How does an antibody grip a surface where small hydrophobic patches lie among charges of both signs and exposed backbone groups? That is the problem at this site on a bacterial DUF5615 domain-containing protein. None of these antibody Fv designs has been made or tested, so all structures and binding effects are predictions.

Target: MRILLDECIDRRFAKDIEGHEVLTVPQAGWAGIKNGELLSRAQLQFDTFVTMDRNLAFQQNIRQFTIAVIVLHAATNRLKDLRPLLPKLQLLLSTAPKGQVSSVGLD

Starting design: VH: QVQLQESGPGLVKPSQTLSLTCSFSGFSLSTPGGGVGWIRQPSGKGLEWLAHISSNDFKSYNPSLKSRLTISKDTSKNQVSLKITSVTAADTAVYFCAHITQPSRYYAYWGQGTLVTVSS VL: DIQMTQSTSSLSASVGDRVTITCRASQSVYKRLNWYQQKPGKAVKLLIYYTSRLASGVPSRFSGSGSGTDYTLTISSLQQEDFATYFCQQDYESTVTFGQGTKLEIK

Predicted starting complex, target first:
């Protein structure tokens, strides 16, 4: 999978996602580009957008895009709070449907 | 100006290892997002994708050939290499390397290709 | 593996004709469908990526369309330099596959 991490996510987390090609928004050259325009660009090159923005589905019609969106529910964007989500994230990356929002969090 | 050039042995004996080198200019694999792929074409036949290596060293291989393929890069030399072990006549083809600046696999820049013949 | 099928291996046409070349995937590729042109003794050339986006320097007489499993390349008014072999290719998975090619010949 080709995965784009939202710019607020610690770039070291990209290295923890094994078996995938992972870039951050700044690494793609898109720092500061938001939501709808970001997804319009990302869907041309990436399979999955990973973010912490819980409001994305309310702000955008995700069904119009050919990219899957995964929202991480963690206490902070710090690596120590993201790493516990990694097993569930890895499982979801293989099955997340395009044009839909899926969520990953500690129960 | 993006340019890619394939080089190889021309002739390889069956059961040996085929080694190919892609030398390129006009881009670097130290920049995130880009990559180089290898594609081959037997005479009179279609294109067969073999492997891809990205700037972050992510590698993908044609599943039917994976056990025989090794792709690697030397970023300081602007080179990507492909090895194919245990070659047979079925590996006779023109071999292309190609580049994309993004994590996709639609290759915007191609080399001219190099012919490799596997013959006893 | 996603199989790419170009049902027509060879097509004859005259300069000025409208030409359509088809490509079918064994499963949905979510518009991750690209078209290439190959002429004898020349480098392979990317024509269209992401179903319908023209690569740099490609004339506007080339267009692409499709969704799901069914995709088409159209040349609106065939020129002398357009006689070549055309390949479709999916990049939805990390493993790439090409169609077998459609050779466009002068009538």
């Amino acid at each position: 999978m080709r995965i784009l991490l939202d710019e607020c996510i610690d770039r070291r987390f990209a290295k923890d996602i094994e078996g995938h090609e992972v870039l951050t928004v700044p690494q793609a050259g898109w720092a500061g580009i938001k939501n709808g325009e970001l997804l319009s660009r990302a869907q041309l090159q990436f399979d999955t957008f990973v973010t912490m923005d819980r409001n994305l589905a309310f702000q955008q019609n995700i069904r119009q895009f050919t990219i899957a969106v995964i929202v991480l529910h963690a206490a902070t964007n710090r690596l120590k709070d993201l790493r516990p989500l990694l097993p569930k994230l890895q499982l979801l990356l293989s099955t997340a449907p395009k044009g839909q929002v899926s969520s990953v969090g500690l129960d | 100006q993006v340019q890619l050039q394939e080089s190889g042995p021309g002739l390889v004996k069956p059961s040996q290892t085929l080694s190919l080198t892609c030398s390129f200019s006009g881009f670097s694999l130290s920049t995130p997002g880009g990559g180089v792929g290898w594609i081959r074409q037997p005479s009179g036949k279609g294109l067969e994708w073999l492997a891809h290596i990205s700037s972050n060293d992510f590698k993908s291989y044609n599943p039917s050939l994976k056990s025989r393929l090794t792709i690697s890069k030397d970023t300081s030399k602007n080179q990507v290499s492909l090895k194919i072990t245990s070659v047979t006549a079925a590996d006779t083809a023109v071999y292309f390397c190609a580049h994309i600046t993004q994590p996709s696999r639609y290759y915007a820049y191609w080399g001219q290709g190099t012919l490799v013949t596997v013959s006893s | 593996d996603i199989q790419m099928t170009q049902s027509t291996s060879s097509l004859s046409a005259s300069v000025g004709d409208r030409v359509t070349i088809t490509c079918r995937a064994s499963q949905s590729v979510y518009k991750r469908l690209n078209w290439y042109q190959q002429k004898p003794g020349k480098a392979v050339k990317l024509l269209i990526y992401y179903t319908s986006r023209l690569a740099s320097g490609v004339p506007s007489r080339f267009s692409g369309s499709g969704s799901g499993t069914d995709y088409t390349l159209t040349i609106s008014s065939l020129q002398q330099e357009d006689f070549a072999t055309y390949f479709c290719q999916q990049d939805y998975e990390s493993t790439v596959t090409f169609g077998q090619g459609t050779k466009l010949e002068i009538k």

Numbering is sequential along each chain. Binder residues are marked HC (heavy chain) or LC (light chain), and unmarked residues are the target's. Each variant is compared with the parent sequence, the best design so far, and only predicted improvements are carried forward.

## Variant 1

LC Tyr50, in CDR-L2, lies against the helical residues Gln43 and Leu44 and hydrogen-bonds to Thr66. If LC Tyr50Gln were built, would it bind better than the parent sequence?

The prediction is yes, and the mutation is kept. Glutamine retains only the Leu44 contact, but HC Asn56 and HC Gln102 gain hydrogen bonds to the backbone of His20 and Ala28, respectively. Some other contacts lapse, yet the slimmer side chain may let the Fv settle more favorably.

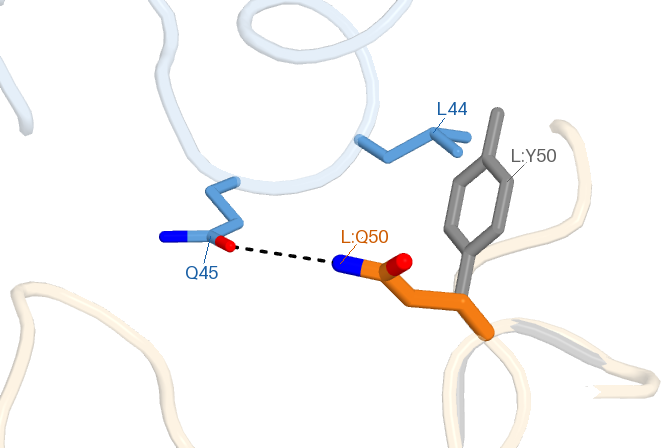
LC Tyr50Gln beside Leu44 and Gln45, with the old side chain (gray) overlaid on the new (orange) and target residues in blue. Each close-up shows one of several predicted models, with close polar atoms joined by dashes; the text counts only contacts that most of the models share.

## Variant 2

In CDR-H3, HC Gln102 touches Leu23 and hydrogen-bonds to Ala28 and Gln45, while HC Pro103 meets Arg2, Glu21, Leu23 and Phe46. LC Tyr30 touches Thr66, and LC Glu93 grazes Arg2. Does HC Gln102Arg + HC Pro103Ala + LC Tyr30His + LC Glu93Lys make a better binder?

It is predicted to, and becomes the parent sequence. HC Arg102 rests on Ala28, hydrogen-bonds to that residue's backbone and uses its own backbone to bond with Gln45. HC Ala103 keeps only Phe46, and both LC positions keep their partners. No single mutation can take the credit.

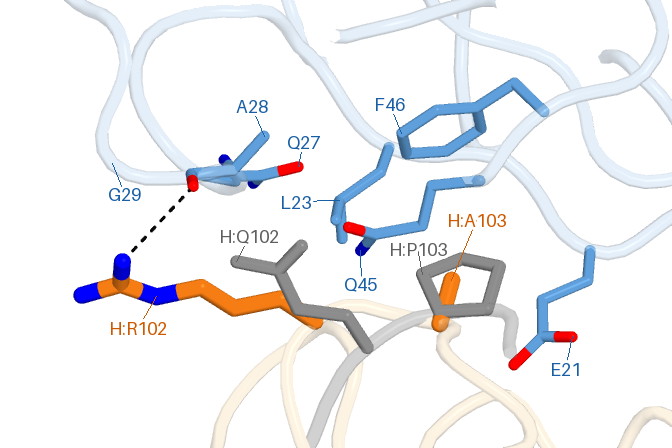
HC Gln102Arg + HC Pro103Ala near Leu23, Ala28, Gln45 and Phe46.

## Variant 3

LC Gln50 touches Leu44. Would the reversal LC Gln50Tyr change binding?

Yes, predicted binding weakens. Tyrosine adds hydrogen bonds to Gln43 and Thr66, but HC Asn56 loses His20 and LC Arg32 loses its packing against Leu44 and Gln45. The ring's local gains seem to cost a better fit elsewhere.

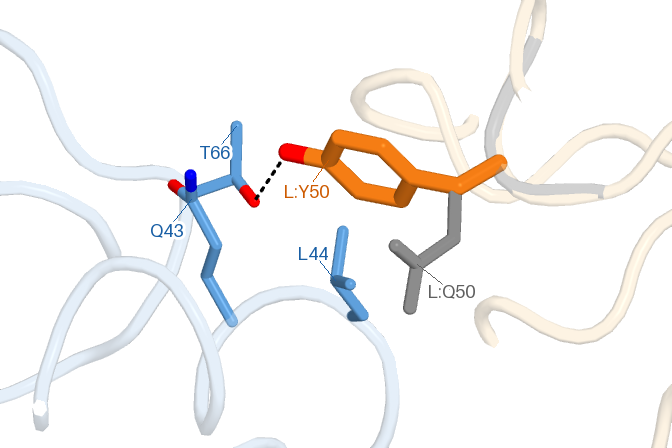
LC Gln50Tyr overlaid beside Gln43, Leu44 and Thr66.

## Variant 4

LC Arg53, in CDR-L2, has no stable target contact. With LC Arg53Tyr as the only change, how would affinity compare?

Computed affinity is far lower. Tyrosine finds no partner either, and although HC Arg102 stops packing against Ala28, the contacts do not explain so large a drop.

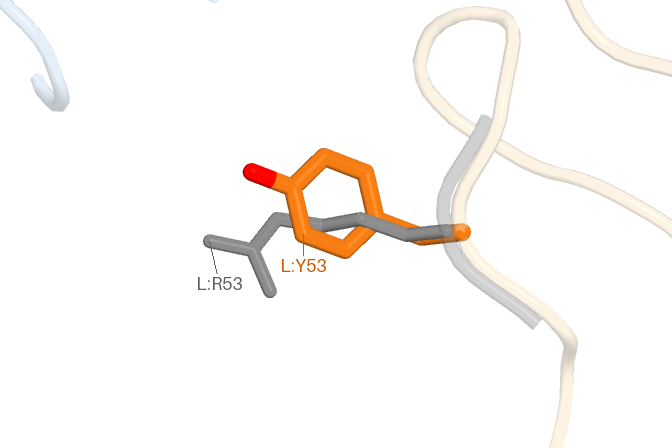
LC Arg53Tyr, with no target residue near enough to draw.

## Variant 5

LC Ser94, in CDR-L3, only brushes Arg2. Would LC Ser94Gly, once built, beat the parent sequence?

Probably not, as it is predicted to fall short. Glycine still brushes Arg2, and HC Arg102 gains packing against Gln45. The contacts offer no explanation, though glycine may loosen the loop.

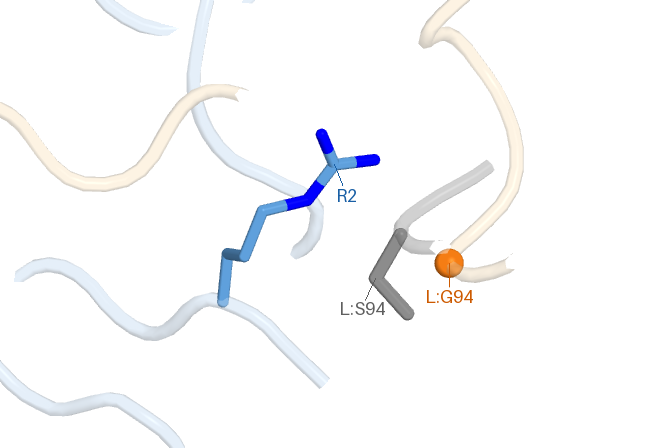
LC Ser94Gly near Arg2.

## Variant 6

HC Gly33 grazes Leu23, HC Ser104 touches Gln45, and LC Tyr92 hydrogen-bonds to Arg2 and Lys98. LC Arg32 bonds to the backbone of Leu44 and Phe46. Does HC Gly33Ser + HC Ser104Asn + LC Arg32Ser + LC Tyr92His improve the binder?

No, it is modelled as much worse, with no reliable placement on the target. Losing the arginine's bonds is one possible cause among several.

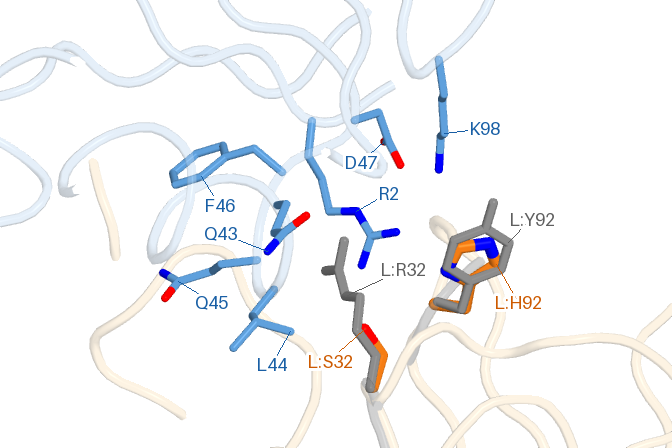
LC Arg32Ser + LC Tyr92His on the parent pose, near Arg2, Leu44, Phe46 and Lys98.

## Variant 7

HC Phe58 covers Gly19, His20 and Glu21. LC His30 touches Thr66, and LC Arg32 and LC Gln50 both meet Leu44. Would HC Phe58Thr + LC His30Arg + LC Arg32Thr + LC Gln50Tyr bind any differently?

Yes, far more weakly by prediction, and its position is uncertain. Both chains may lose support, but the effects cannot be separated.

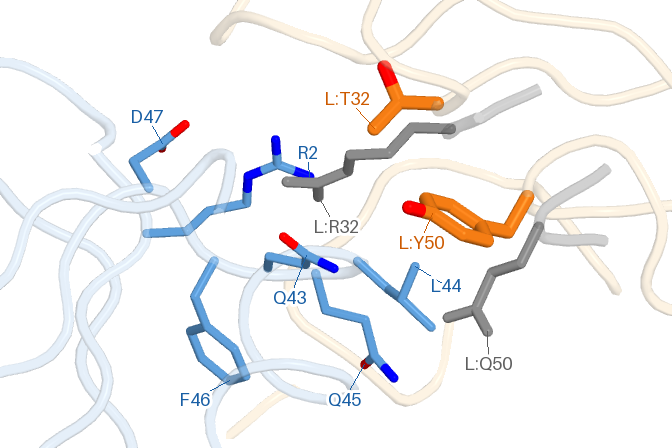
LC Arg32Thr + LC Gln50Tyr near Gln43, Leu44 and Phe46.

## Variant 8

HC Gly33, in CDR-H1, scarcely reaches Leu23. Imagine HC Gly33Phe alone: how would affinity compare?

It is expected to be much lower. The ring reaches Leu23 and Gln27, while HC Arg102 loses its packing against Ala28. The added bulk may disturb how CDR-H3 sits.

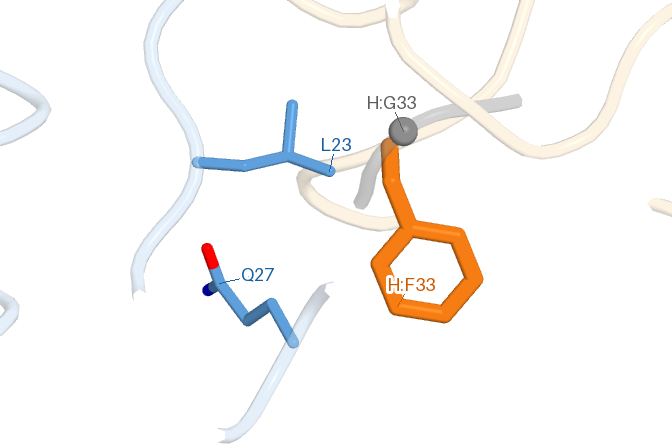
HC Gly33Phe beside Leu23 and Gln27.

## Variant 9

HC Ser54, in CDR-H2, sits against Glu21 on a target strand. Assuming HC Ser54Arg were made, would it outdo the parent sequence?

Probably not, since predicted binding falls steeply and no dependable complex emerges. Arginine could in principle pair with Glu21, but it may be too large here or be repelled by nearby Arg2.

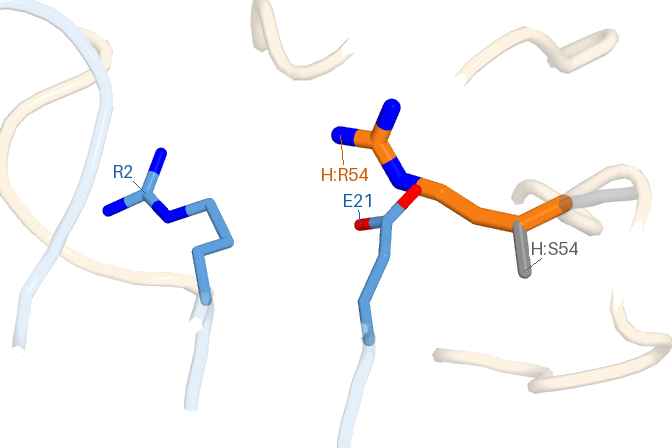
HC Ser54Arg on the parent pose, near Arg2 and Glu21.

## Variant 10

HC Ser104 rests against Gln45. Does HC Ser104Pro make a better binder?

No, the prediction is a much worse one, with its contacts unresolved. Proline restricts the backbone and removes an amide hydrogen, which could distort CDR-H3.

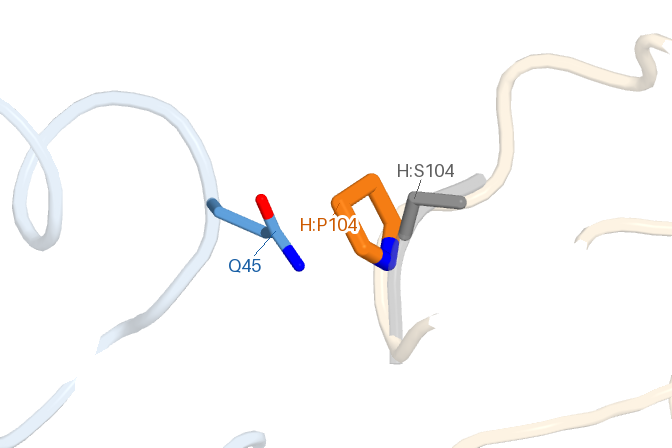
HC Ser104Pro on the parent pose, beside Gln45.

## Variant 11

LC Arg32, in CDR-L1, lies along Leu44 and Gln45 and bonds to the backbone of Leu44 and Phe46, but sits near the like-charged Arg2. Would LC Arg32Ser alone alter binding?

Yes, computed binding is far weaker, with no trustworthy pose. Serine is probably too short to make those backbone bonds, which seem to outweigh any repulsion.

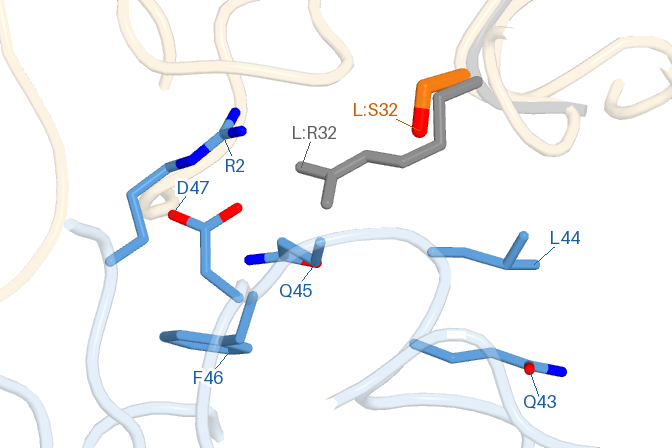
LC Arg32Ser on the parent pose, near Arg2, Leu44 and Phe46.

## Variant 12

HC Ser54 and HC Phe58 both touch Glu21, while HC Ala103 and LC Arg32 meet Phe46. How would affinity compare with HC Ser54Arg + HC Phe58Tyr + HC Ala103Asp + LC Arg32Gly in place?

Predicted affinity is far lower, and the docking is unclear. HC Ser54Arg is already unfavorable alone, and removing the LC arginine or putting a charge against Phe46 may add to the cost.

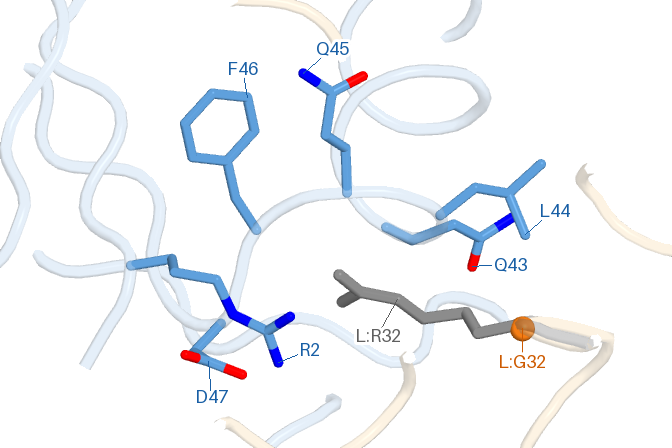
LC Arg32Gly on the parent pose, near Leu44, Gln45 and Phe46.

## Variant 13

LC Arg32 holds the target backbone close to the positive Arg2. If built, would LC Arg32Glu beat the parent sequence?

Probably not: it is predicted to fall far short, without a settled pose. Glutamate might attract Arg2, but it cannot donate hydrogen bonds to backbone carbonyls and may repel Asp47.

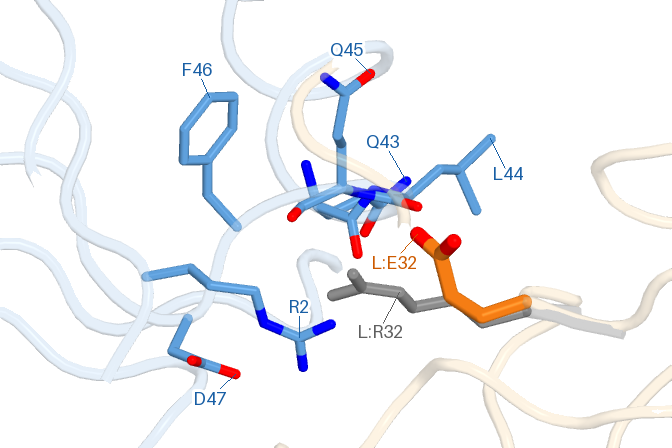
LC Arg32Glu on the parent pose, near Arg2, Phe46 and Asp47.

## Variant 14

HC Ser104 touches Gln45, HC Arg105 forms a salt bridge with Glu21, LC Gln50 touches Leu44, and LC Tyr92 bonds to Arg2 and Lys98. Does HC Ser104Glu + HC Arg105His + LC Gln50Phe + LC Tyr92Trp improve binding?

No, modelled binding is much worse, and the Fv cannot be placed reliably. Loss of the salt bridge and crowding by larger rings are both plausible causes.

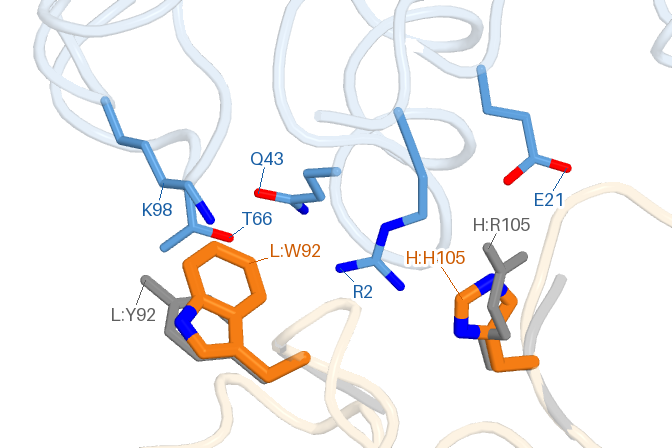
HC Arg105His + LC Tyr92Trp on the parent pose, near Arg2, Glu21 and Lys98.

## Variant 15

HC Thr101 has no lasting target contact, HC Ala103 touches Phe46, LC Gln50 touches Leu44, and LC Lys93 grazes Arg2. Would HC Thr101Gly + HC Ala103Pro + LC Gln50Tyr + LC Lys93Ile bind differently?

Yes, it is expected to bind far more weakly. Proline regains Arg2 and Glu21, tyrosine regains Gln43 and Thr66, and LC Asp91 forms a salt bridge with Arg2. However, LC Arg32 loses packing, as it does with LC Gln50Tyr alone, which may explain part of the drop.

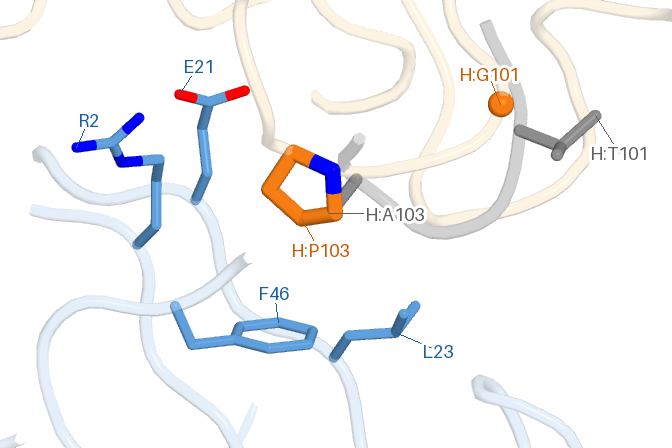
HC Thr101Gly + HC Ala103Pro near Arg2, Glu21, Leu23 and Phe46.

## Variant 16

HC Asn56, HC Arg102 and LC Arg32 all hydrogen-bond to the target backbone, and LC Gln50 touches Leu44. Imagine HC Asn56His + HC Arg102Leu + LC Arg32Met + LC Gln50Leu: how would affinity compare?

Computed affinity is much lower, with no credible pose. Leucine and methionine side chains cannot replace the arginines' hydrogen bonds, which probably contributes.

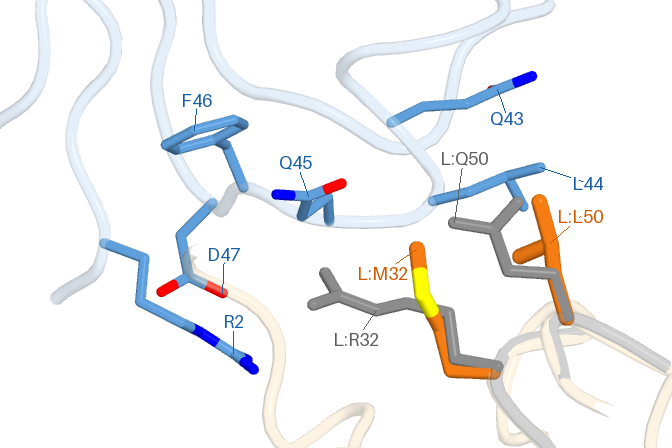
LC Arg32Met + LC Gln50Leu on the parent pose, near Leu44, Gln45 and Phe46.

## Variant 17

HC Arg102 hydrogen-bonds to both Ala28 and Gln45. Would HC Arg102Tyr, if made, outperform the parent sequence?

Probably not, as predicted binding is far weaker. Tyrosine leans on Gln45 but makes neither bond, suggesting that this position needs a flexible hydrogen-bond donor.

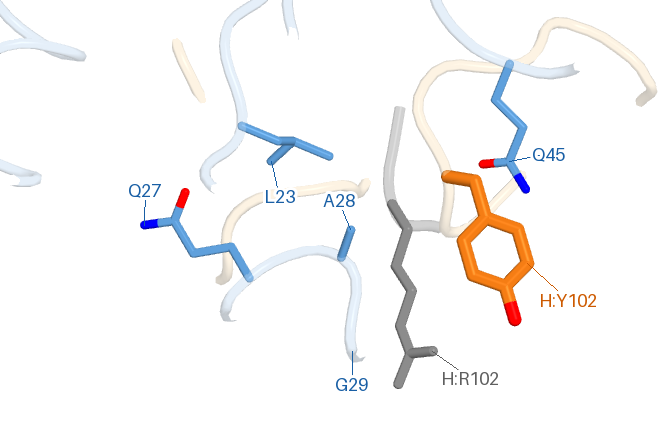
HC Arg102Tyr near Leu23, Ala28 and Gln45.

## What does this target want from a binder?

The best design is variant 2, which carries HC Gln102Arg + HC Pro103Ala + LC Tyr30His + LC Tyr50Gln + LC Glu93Lys. It is predicted to bind far better than the start, with moderate confidence in its modelled interface.

Final design: VH: QVQLQESGPGLVKPSQTLSLTCSFSGFSLSTPGGGVGWIRQPSGKGLEWLAHISSNDFKSYNPSLKSRLTISKDTSKNQVSLKITSVTAADTAVYFCAHITRASRYYAYWGQGTLVTVSS VL: DIQMTQSTSSLSASVGDRVTITCRASQSVHKRLNWYQQKPGKAVKLLIYQTSRLASGVPSRFSGSGSGTDYTLTISSLQQEDFATYFCQQDYKSTVTFGQGTKLEIK

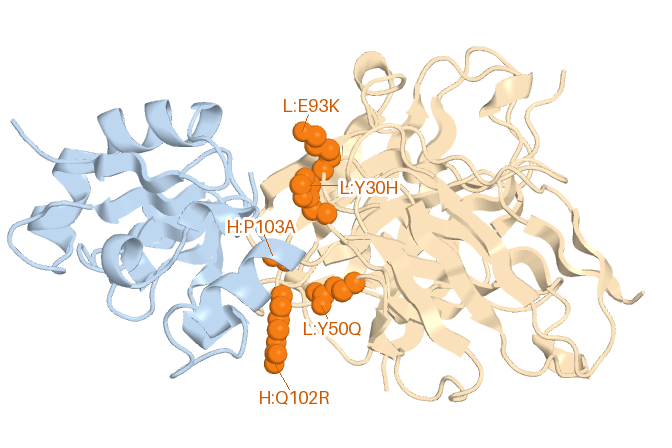
The final complex, with the target pale blue, the binder pale orange and the mutated side chains as orange spheres.

The predictions favor hydrogen-bond donors that reach exposed target backbone: LC Arg32 at Leu44 and Phe46, HC Arg102 at Ala28, and HC Asn56 at His20. Single mutations support both arginines. HC Phe58 packing over Gly19 to Glu21, HC Arg105 pairing with Glu21, and LC Asp91 and LC Tyr92 bonding to Arg2 extend the interface, though none is examined alone.

They also favor glutamine over tyrosine at LC 50, small residues at HC 33 and HC 54, and keeping LC Arg53 and LC Ser94 despite their scant contact. They weigh against proline at HC 104, a short or acidic side chain at LC 32, and aromatic rings that gain local contacts at the expense of the wider fit.